Scientist: The target is the putative HTH-type transcriptional regulator YsmB from Bacillales: MAEAGILSYEMTGKMEKQLRLISSVIKETGRQMLKEYNLSPPQFIALQWISEKNGITIGELSSFMYFPFSTTTDLVDRIEEREFVKRVRDENDKRLVRIYLLPKGEESIKAVIRKRQEYLNTKFADFTEEEIAQFQDGLNKLYTEIRKDF

The starting nanobody, numbered sequentially along its chain, is: QVQLQESGGGLVQPGGSLRLSCAASGFTISDYSMSWVRQAPGEGREWVSDIFPGGSFTFYADSVKGRFTIARDNVKNTLYLLMDSLKSDDTAVYYCARLPQFDILPKELYTHWGQGTQVTVSS

Folding the sequences together gives this model.
Amino acid sequence: MAEAGILSYEMTGKMEKQLRLISSVIKETGRQMLKEYNLSPPQFIALQWISEKNGITIGELSSFMYFPFSTTTDLVDRIEEREFVKRVRDENDKRLVRIYLLPKGEESIKAVIRKRQEYLNTKFADFTEEEIAQFQDGLNKLYTEIRKDF
Amino acid sequence: QVQLQESGGGLVQPGGSLRLSCAASGFTISDYSMSWVRQAPGEGREWVSDIFPGGSFTFYADSVKGRFTIARDNVKNTLYLLMDSLKSDDTAVYYCARLPQFDILPKELYTHWGQGTQVTVSS
């Protein structure tokens, strides 16, 4: 007798589509917080880079975002005016200007993450504790398998 | 500024135990997913273990599952890797790393590393 795969192509196709849709909806929920902070999606992406690489230069940010230098400067002007970030001249190389995250920038990032978590939590309201545990175990196993590639 | 400093490595016999430490400064360790990654001479980096924010979720590579335990002390802002039943294949430089919180997966997954600590398992 031929051994079929553990998971059919149809089942895998359904899982891929569901995961893709779920991820997109969770991200869109966080986008609602961008409106409350009056942030554009590119501005938020810039804040994430600045948060991750505190002290990033305009040149580095331009490179990571694939934006022209002038476009990046304009974007940083906008978020600096709104006090999400500040520019500071480098102490060791006065030709360099570094960008640092301010408390408002930190708050906006945390607010987006919190909104996504709140949304997800509302979707588990009708789950039993056992159902949540089984789902989490499945997610953990998939995470571990994917993590091996990175 | 973000800094990670590993310690606790050394020479140990097969079957022995070690505890690695990673002192973090410039950020609150419990706000981020943290990783242990190792690199043997002449080889690429190998993921060892992750711990998620809040500390309830831990993940291990198959090669170390059941032998290694990742843990965190939020008061000391320190990550640990408890290694038991060590084998010669565990010989490597061990690094702690911080995982980014991006909406997209960056090409360089680890944005901040420690300097590493050598673990040598020798019979």
């Amino acid at each position: 007798m031929a051994e079929a795969g553990i998971l059919s192509y149809e089942m895998t196709g359904k899982m891929e589509k569901q995961l893709r849709l779920i991820s997109s909806v969770i991200k869109e929920t966080g986008r609602q917080m961008l409106k409350e902070y009056n942030l554009s999606p590119p501005q938020f992406i810039a804040l994430q880079w600045i948060s991750e690489k505190n002290g990033i230069t305009i040149g580095e940010l331009s490179s990571f975002m694939y934006f022209p230098f002038s476009t990046t400067t304009d974007l940083v002007d906008r978020i600096e005016e709104r006090e999400f970030v500040k520019r500071v001249r480098d102490e060791n190389d006065k030709r360099l200007v570094r960008i640092y995250l301010l408390p408002k920038g930190e708050e906006s990032i945390k607010a987006v993450i919190r909104k996504r978590q709140e949304y997800l939590n509302t979707k588990f309201a009708d789950f039993t504790e056992e159902e949540i545990a089984q789902f989490q175990d499945g997610l953990n196993k998939l995470y571990t398998e994917i993590r091996k590639d990175f | 500024q973000v800094q990670l400093q590993e310690s606790g490595g050394g020479l140990v016999q097969p079957g022995g135990s070690l505890r690695l430490s990673c002192a973090a400064s410039g950020f609150t360790i419990s706000d981020y997913s943290m990783s242990w990654v190792r690199q043997a001479p002449g080889e690429g980096r190998e993921w060892v273990s992750d711990i998620f924010p809040g500390g309830s979720f831990t993940f291990y590579a198959d090669s170390v599952k059941g032998r290694f335990t990742i843990a965190r002390d939020n008061v000391k802002n320190t990550l640990y890797l408890l290694m038991d039943s060590l084998k010669s294949d565990d010989t490597a430089v061990y690094y702690c790393a911080r995982l980014p919180q991006f909406d997209i997966l960056p090409k360089e997954l680890y944005t901040h590393w420690g300097q590493g600590t050598q673990v040598t398992v020798s019979s």

Colleague: All the structures and binding effects here are computed estimates that experiments would have to confirm.

Scientist: In the first trial, does D50E+D103W help or hurt the binder?

Colleague: It is predicted to hurt badly. In the starting binder, D50 in CDR2 hydrogen-bonds to target Y143 and forms a salt bridge with target R147, while D103 in CDR3 pairs with target R116. The variant has no reliable modelled placement. Either substitution could disrupt a charge pair, so the starting design remains the baseline.

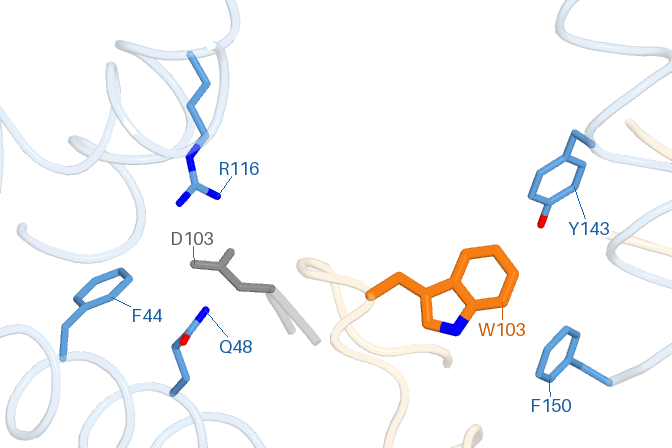
D103W is overlaid on the baseline pose, with the old side chain gray, the new one orange, and target residues including Q48 and R116 blue. Dashes in these pictures mark polar contacts in a single prediction; the text goes by what most predictions agree on, which may be fewer bonds.

Scientist: What does F59K+D103N do to the interaction?

Colleague: It greatly loosens the predicted interaction. Binder F59 in CDR2 lies against target N140 and Y143; lysine replaces that ring with a charge, while asparagine neutralizes binder D103. The resulting complex is too uncertain to show which matters more.

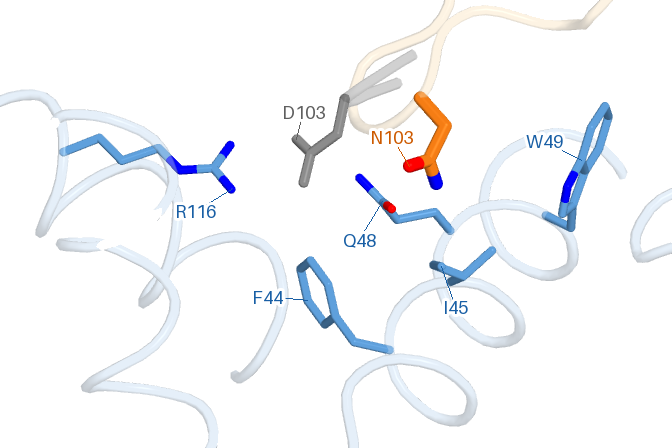
D103N is overlaid on the baseline pose near target Q48, W49 and R116.

Scientist: Is L109I likely to hurt?

Colleague: No, predicted binding stays about the same. Both isomers rest against target F150 from CDR3, suggesting that either hydrophobic shape serves. The baseline keeps leucine.

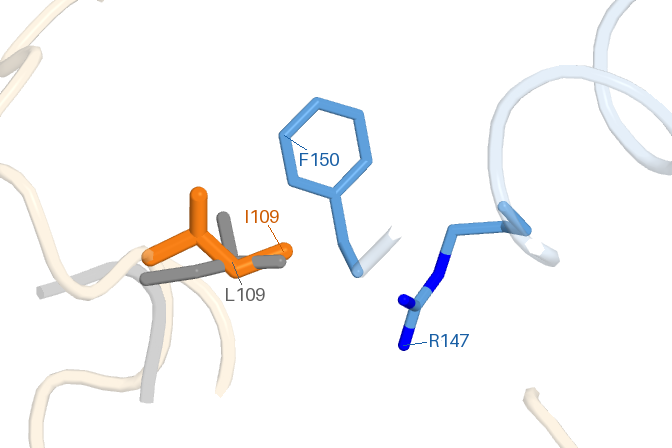
L109I is shown with target R147 and F150.

Scientist: Say we put T111S into the binder. Gain, loss, or no real change?

Colleague: No real change is expected. Serine keeps this CDR3 position's hydrogen bond to target E52, so threonine's extra methyl seems dispensable. The substitution is not carried forward.

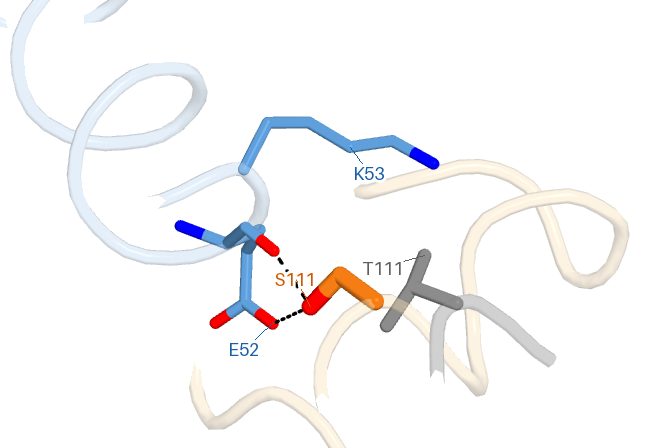
T111S is shown with target E52 and K53.

Scientist: Does F59Q+Q101R make the binder less effective?

Colleague: No, more effective in the predictions. Binder Q59 preserves the packing against target N140 and Y143 and adds a hydrogen bond to target T144. In CDR3, Q101 only grazes the target, whereas R101 forms a salt bridge with target E106, hydrogen-bonds to target S51 and lies against target I113. It also makes a backbone hydrogen bond with target E52. Arginine's long stem and charged tip plausibly suit this mixed surface, but either substitution could contribute. Both enter the baseline.

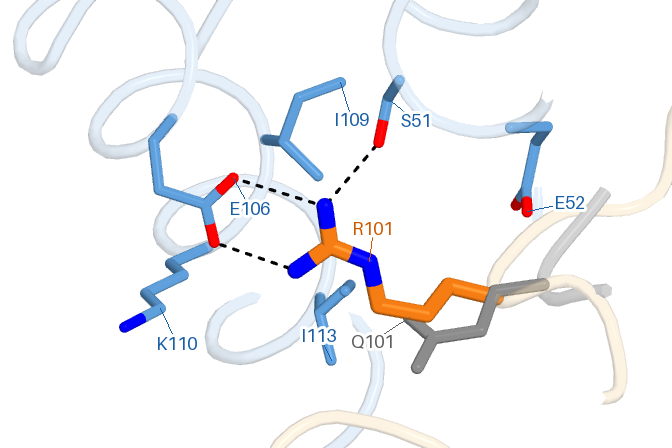
Q101R is shown with target S51, E52, E106 and I113.

Scientist: On this baseline, does L109I help or hurt?

Colleague: Neither, by the computed estimate. Isoleucine again meets target F150 as leucine does, with no contacts changing elsewhere, and leucine stays.

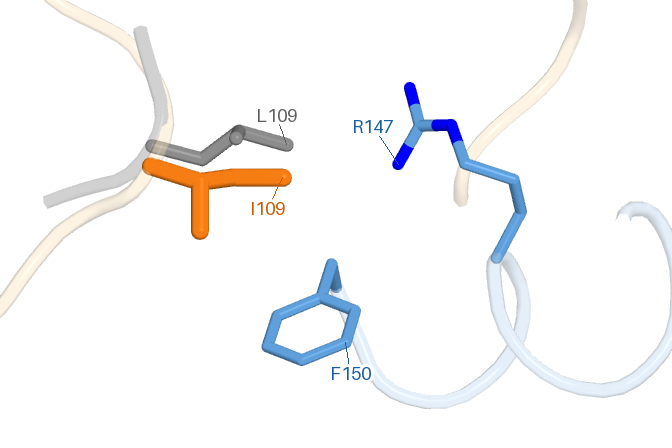
L109I appears beside target R147 and F150.

Scientist: Say what E108D does to the interaction.

Colleague: It tightens the modelled interaction and joins the baseline. Binder E108 in CDR3 has no lasting target contact, and the shorter aspartate only brushes target F150. Meanwhile, binder D103 loses a salt bridge with target K27. These contacts don't explain the gain.

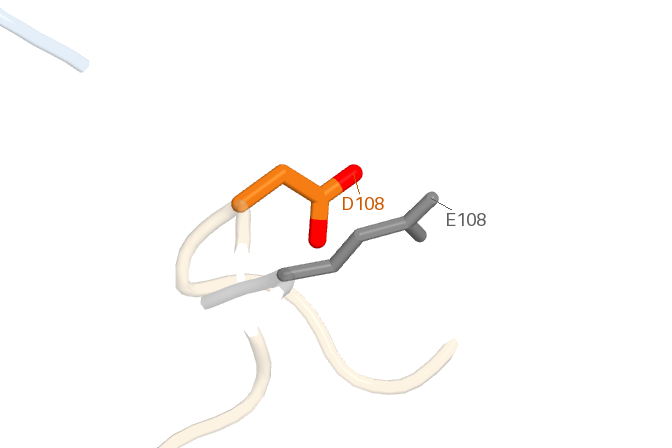
E108D is shown with no target residue close enough to draw.

Scientist: Is R101L likely to harm the interaction?

Colleague: Yes, binding is expected to weaken. Leucine packs against target I109 and I113 and keeps the backbone hydrogen bond with target E52, but cannot make arginine's polar links to target S51 and E106. Hydrophobic contact apparently fails to compensate, so arginine stays.

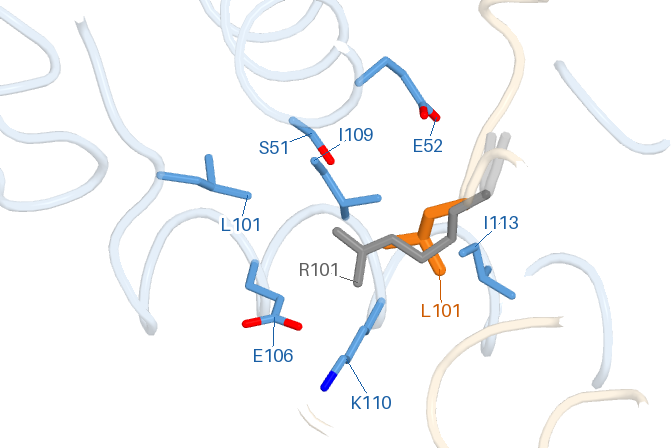
R101L is shown with target S51, E106, I109 and I113.

Scientist: Suppose the binder carries R101P. Gain, loss, or no real change?

Colleague: A large predicted loss, with no dependable bound arrangement. Proline cannot reproduce arginine's bonds to target S51 and E106. It also restricts the backbone and lacks an amide hydrogen, which may distort CDR3 and explain why it fares worse than leucine.

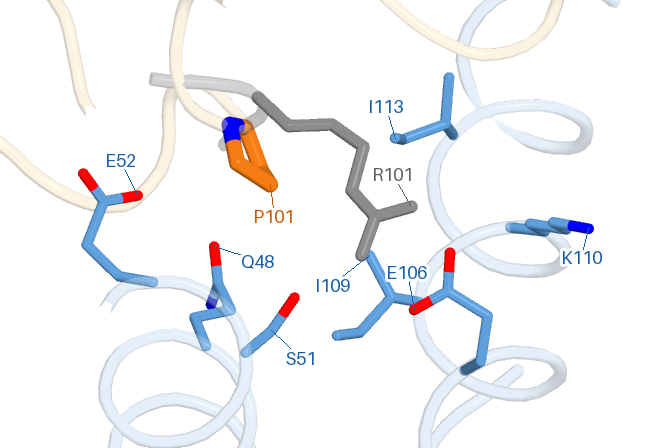
R101P is shown with target S51, E52 and E106.

Scientist: Does H112F render the binder less effective?

Colleague: No, it is modelled as about equally effective. Binder H112 in CDR3 only skims target E52, and phenylalanine makes similarly glancing contact with target E52, K53 and N54. There seems little here for a hydrophobic ring to grip, and histidine stays.

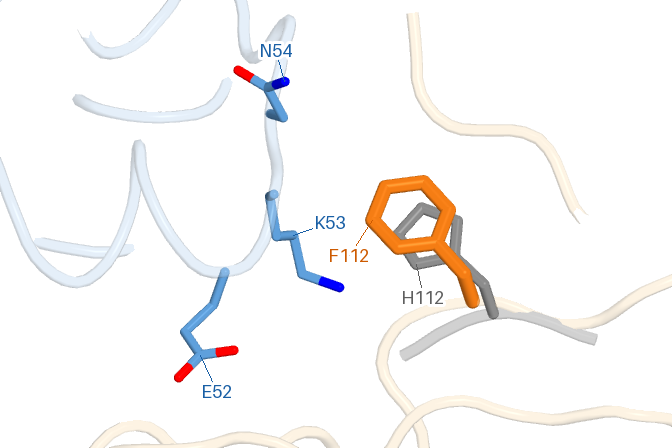
H112F is shown with target E52, K53 and N54.

Scientist: Does I104F help or hurt?

Colleague: It helps predicted binding. Binder I104 in CDR3 already sits against target Q48 and W49, and phenylalanine also reaches target I45. The larger ring probably covers this partly hydrophobic helix face better. Nearby, binder F102 exchanges contacts with target F44 and V112 for packing against target W49 and E52, though it loses a backbone hydrogen bond. I104F joins the baseline.

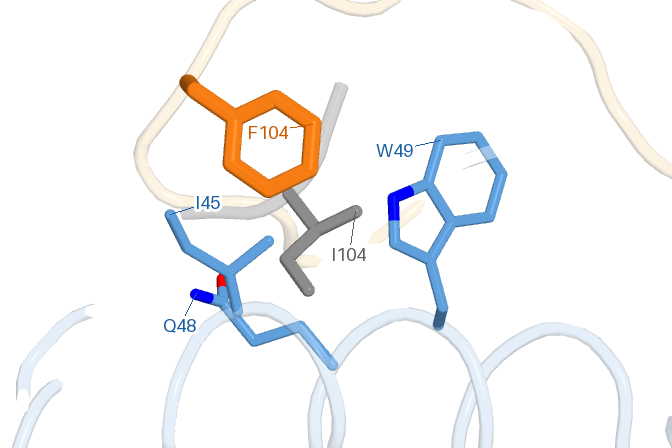
I104F is shown with target I45, Q48 and W49, with the old binder overlaid on the new pose.

Scientist: What does D31E do to the interaction?

Colleague: Nothing notable; the computed interaction holds. Either acid at this CDR1 position pairs with target K110 while sitting near the like charge of target E106. Extra length seems to leave that balance intact, and aspartate stays.

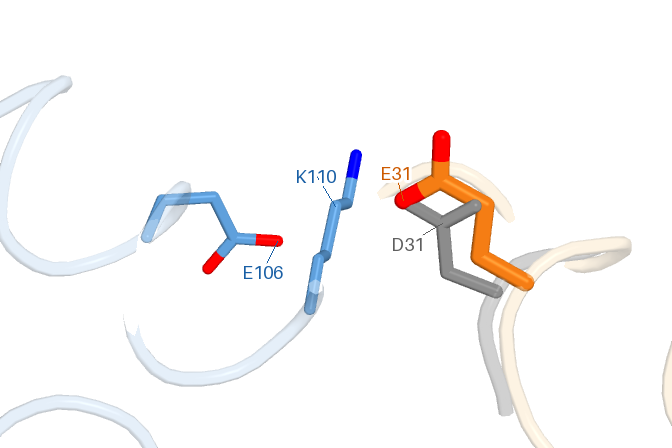
D31E is shown with target E106 and K110.

Scientist: Would R101F be likely to hurt?

Colleague: Yes, it is predicted to hurt. Phenylalanine retains contact with target I113 but gives up the hydrogen bond to target S51 and the salt bridge with target E106. As with leucine, nonpolar packing looks like a poor replacement for those bonds.

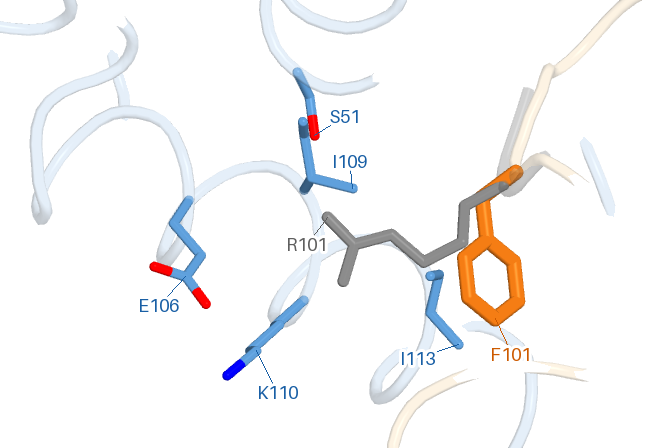
R101F is shown with target S51, E106 and I113.

Scientist: Say we introduce P100E+F102L. Gain, loss, or no real change?

Colleague: A loss in modelled binding. In CDR3, P100 rests against target E52, and F102 against target Q48, W49 and E52. The new glutamate hardly reaches target E52, while leucine contacts target Q48, I109 and I113. Binder T111 and H112 also lose their hydrogen bonds to target E52. Charge repulsion, a looser loop or the missing aromatic ring could be responsible; this trial cannot separate them.

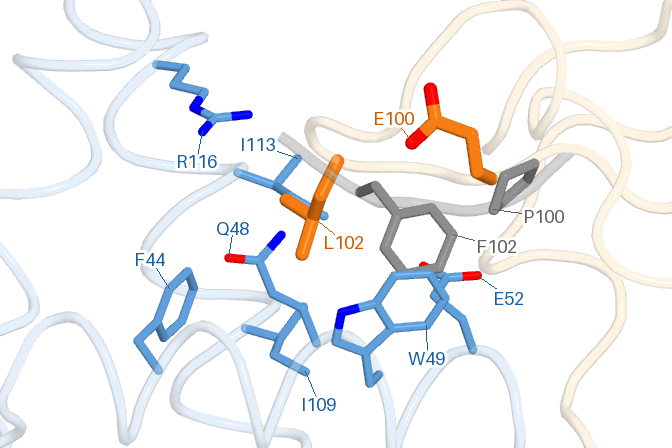
P100E+F102L is shown with target Q48, W49, E52, I109 and I113.

Scientist: Does D103G make the binder less effective?

Colleague: Yes, less effective by prediction. In this baseline, binder D103 lies against target K27, forms a salt bridge with target R31 and hydrogen-bonds to target Q48. Glycine holds no steady contact, and binder R98 also loses its salt bridge with target E52. Aspartate probably both anchors and shapes the loop, and it stays.

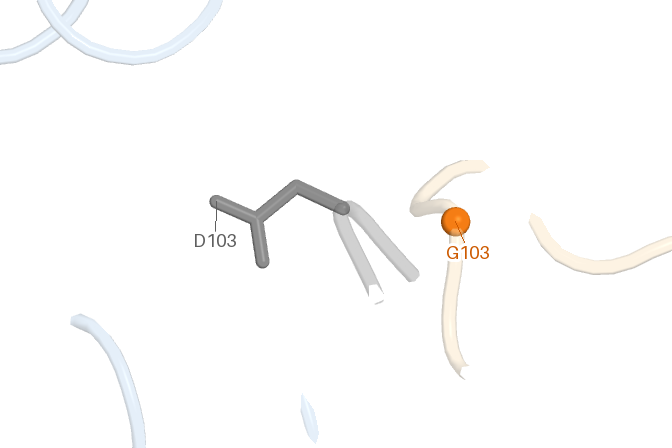
D103G is shown with the old binder overlaid on the new pose and no target residue near enough to draw.

Scientist: Does R101K+Y110T help or hurt?

Colleague: It is expected to hurt greatly. Lysine keeps the positive charge and touches target I113, yet misses arginine's bonds to target S51 and E106. Further along CDR3, Y110 hydrogen-bonds to target R147, whereas threonine instead meets target W49 and E52. That suggests a rearranged loop, though neither substitution can be blamed alone. Neither is kept.

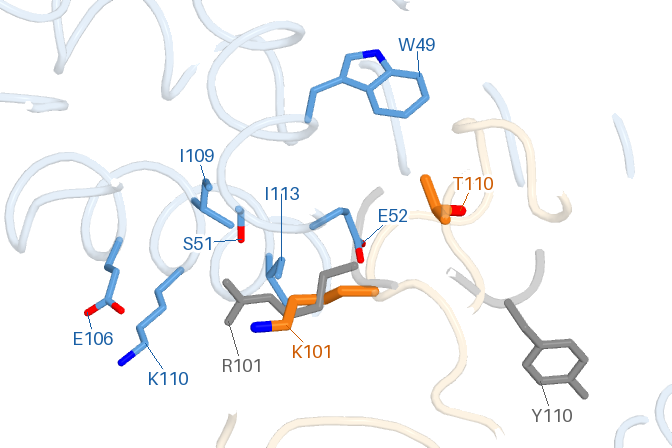
R101K+Y110T is shown with target W49, S51, E52, E106 and I113.

Scientist: Which design is best overall?

Colleague: The one carrying F59Q+Q101R+I104F+E108D, predicted to bind far better than the start: QVQLQESGGGLVQPGGSLRLSCAASGFTISDYSMSWVRQAPGEGREWVSDIFPGGSFTQYADSVKGRFTIARDNVKNTLYLLMDSLKSDDTAVYYCARLPRFDFLPKDLYTHWGQGTQVTVSS

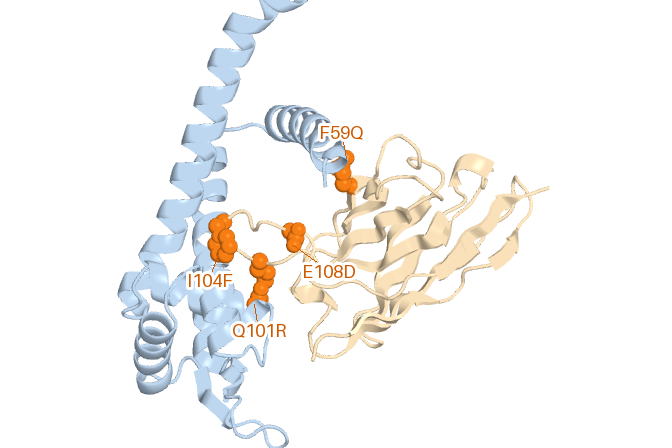
The final complex shows the target in pale blue and the binder in pale orange, with side chains that differ from the start as orange spheres.

Scientist: What does this target want from a binder?

Colleague: The predictions favor a CDR3 that combines polar anchors with aromatic packing. That means arginine at binder position 101 to reach target S51 and E106, aspartate at 103 for target R31 and Q48, and phenylalanine at 104, beside binder F102, against the target helix bearing I45, Q48 and W49. Target E52 draws hydrogen bonds from binder R98, T111 and H112.

On a second patch, binder S35, W47, D50, F52, Q59 and Y110 supply polar and aromatic partners around target Y143, T144 and R147. Aspartate is also favored at binder position 108, for unclear reasons.

Conservative substitutions at binder positions 31, 109 and 111 make little computed difference, as does phenylalanine at 112. The predictions argue against nonpolar residues at 101, especially proline, and against removing the side chain at 103. Changes at binder positions 50, 100, 102 and 110 also look risky, though that evidence comes only from paired substitutions.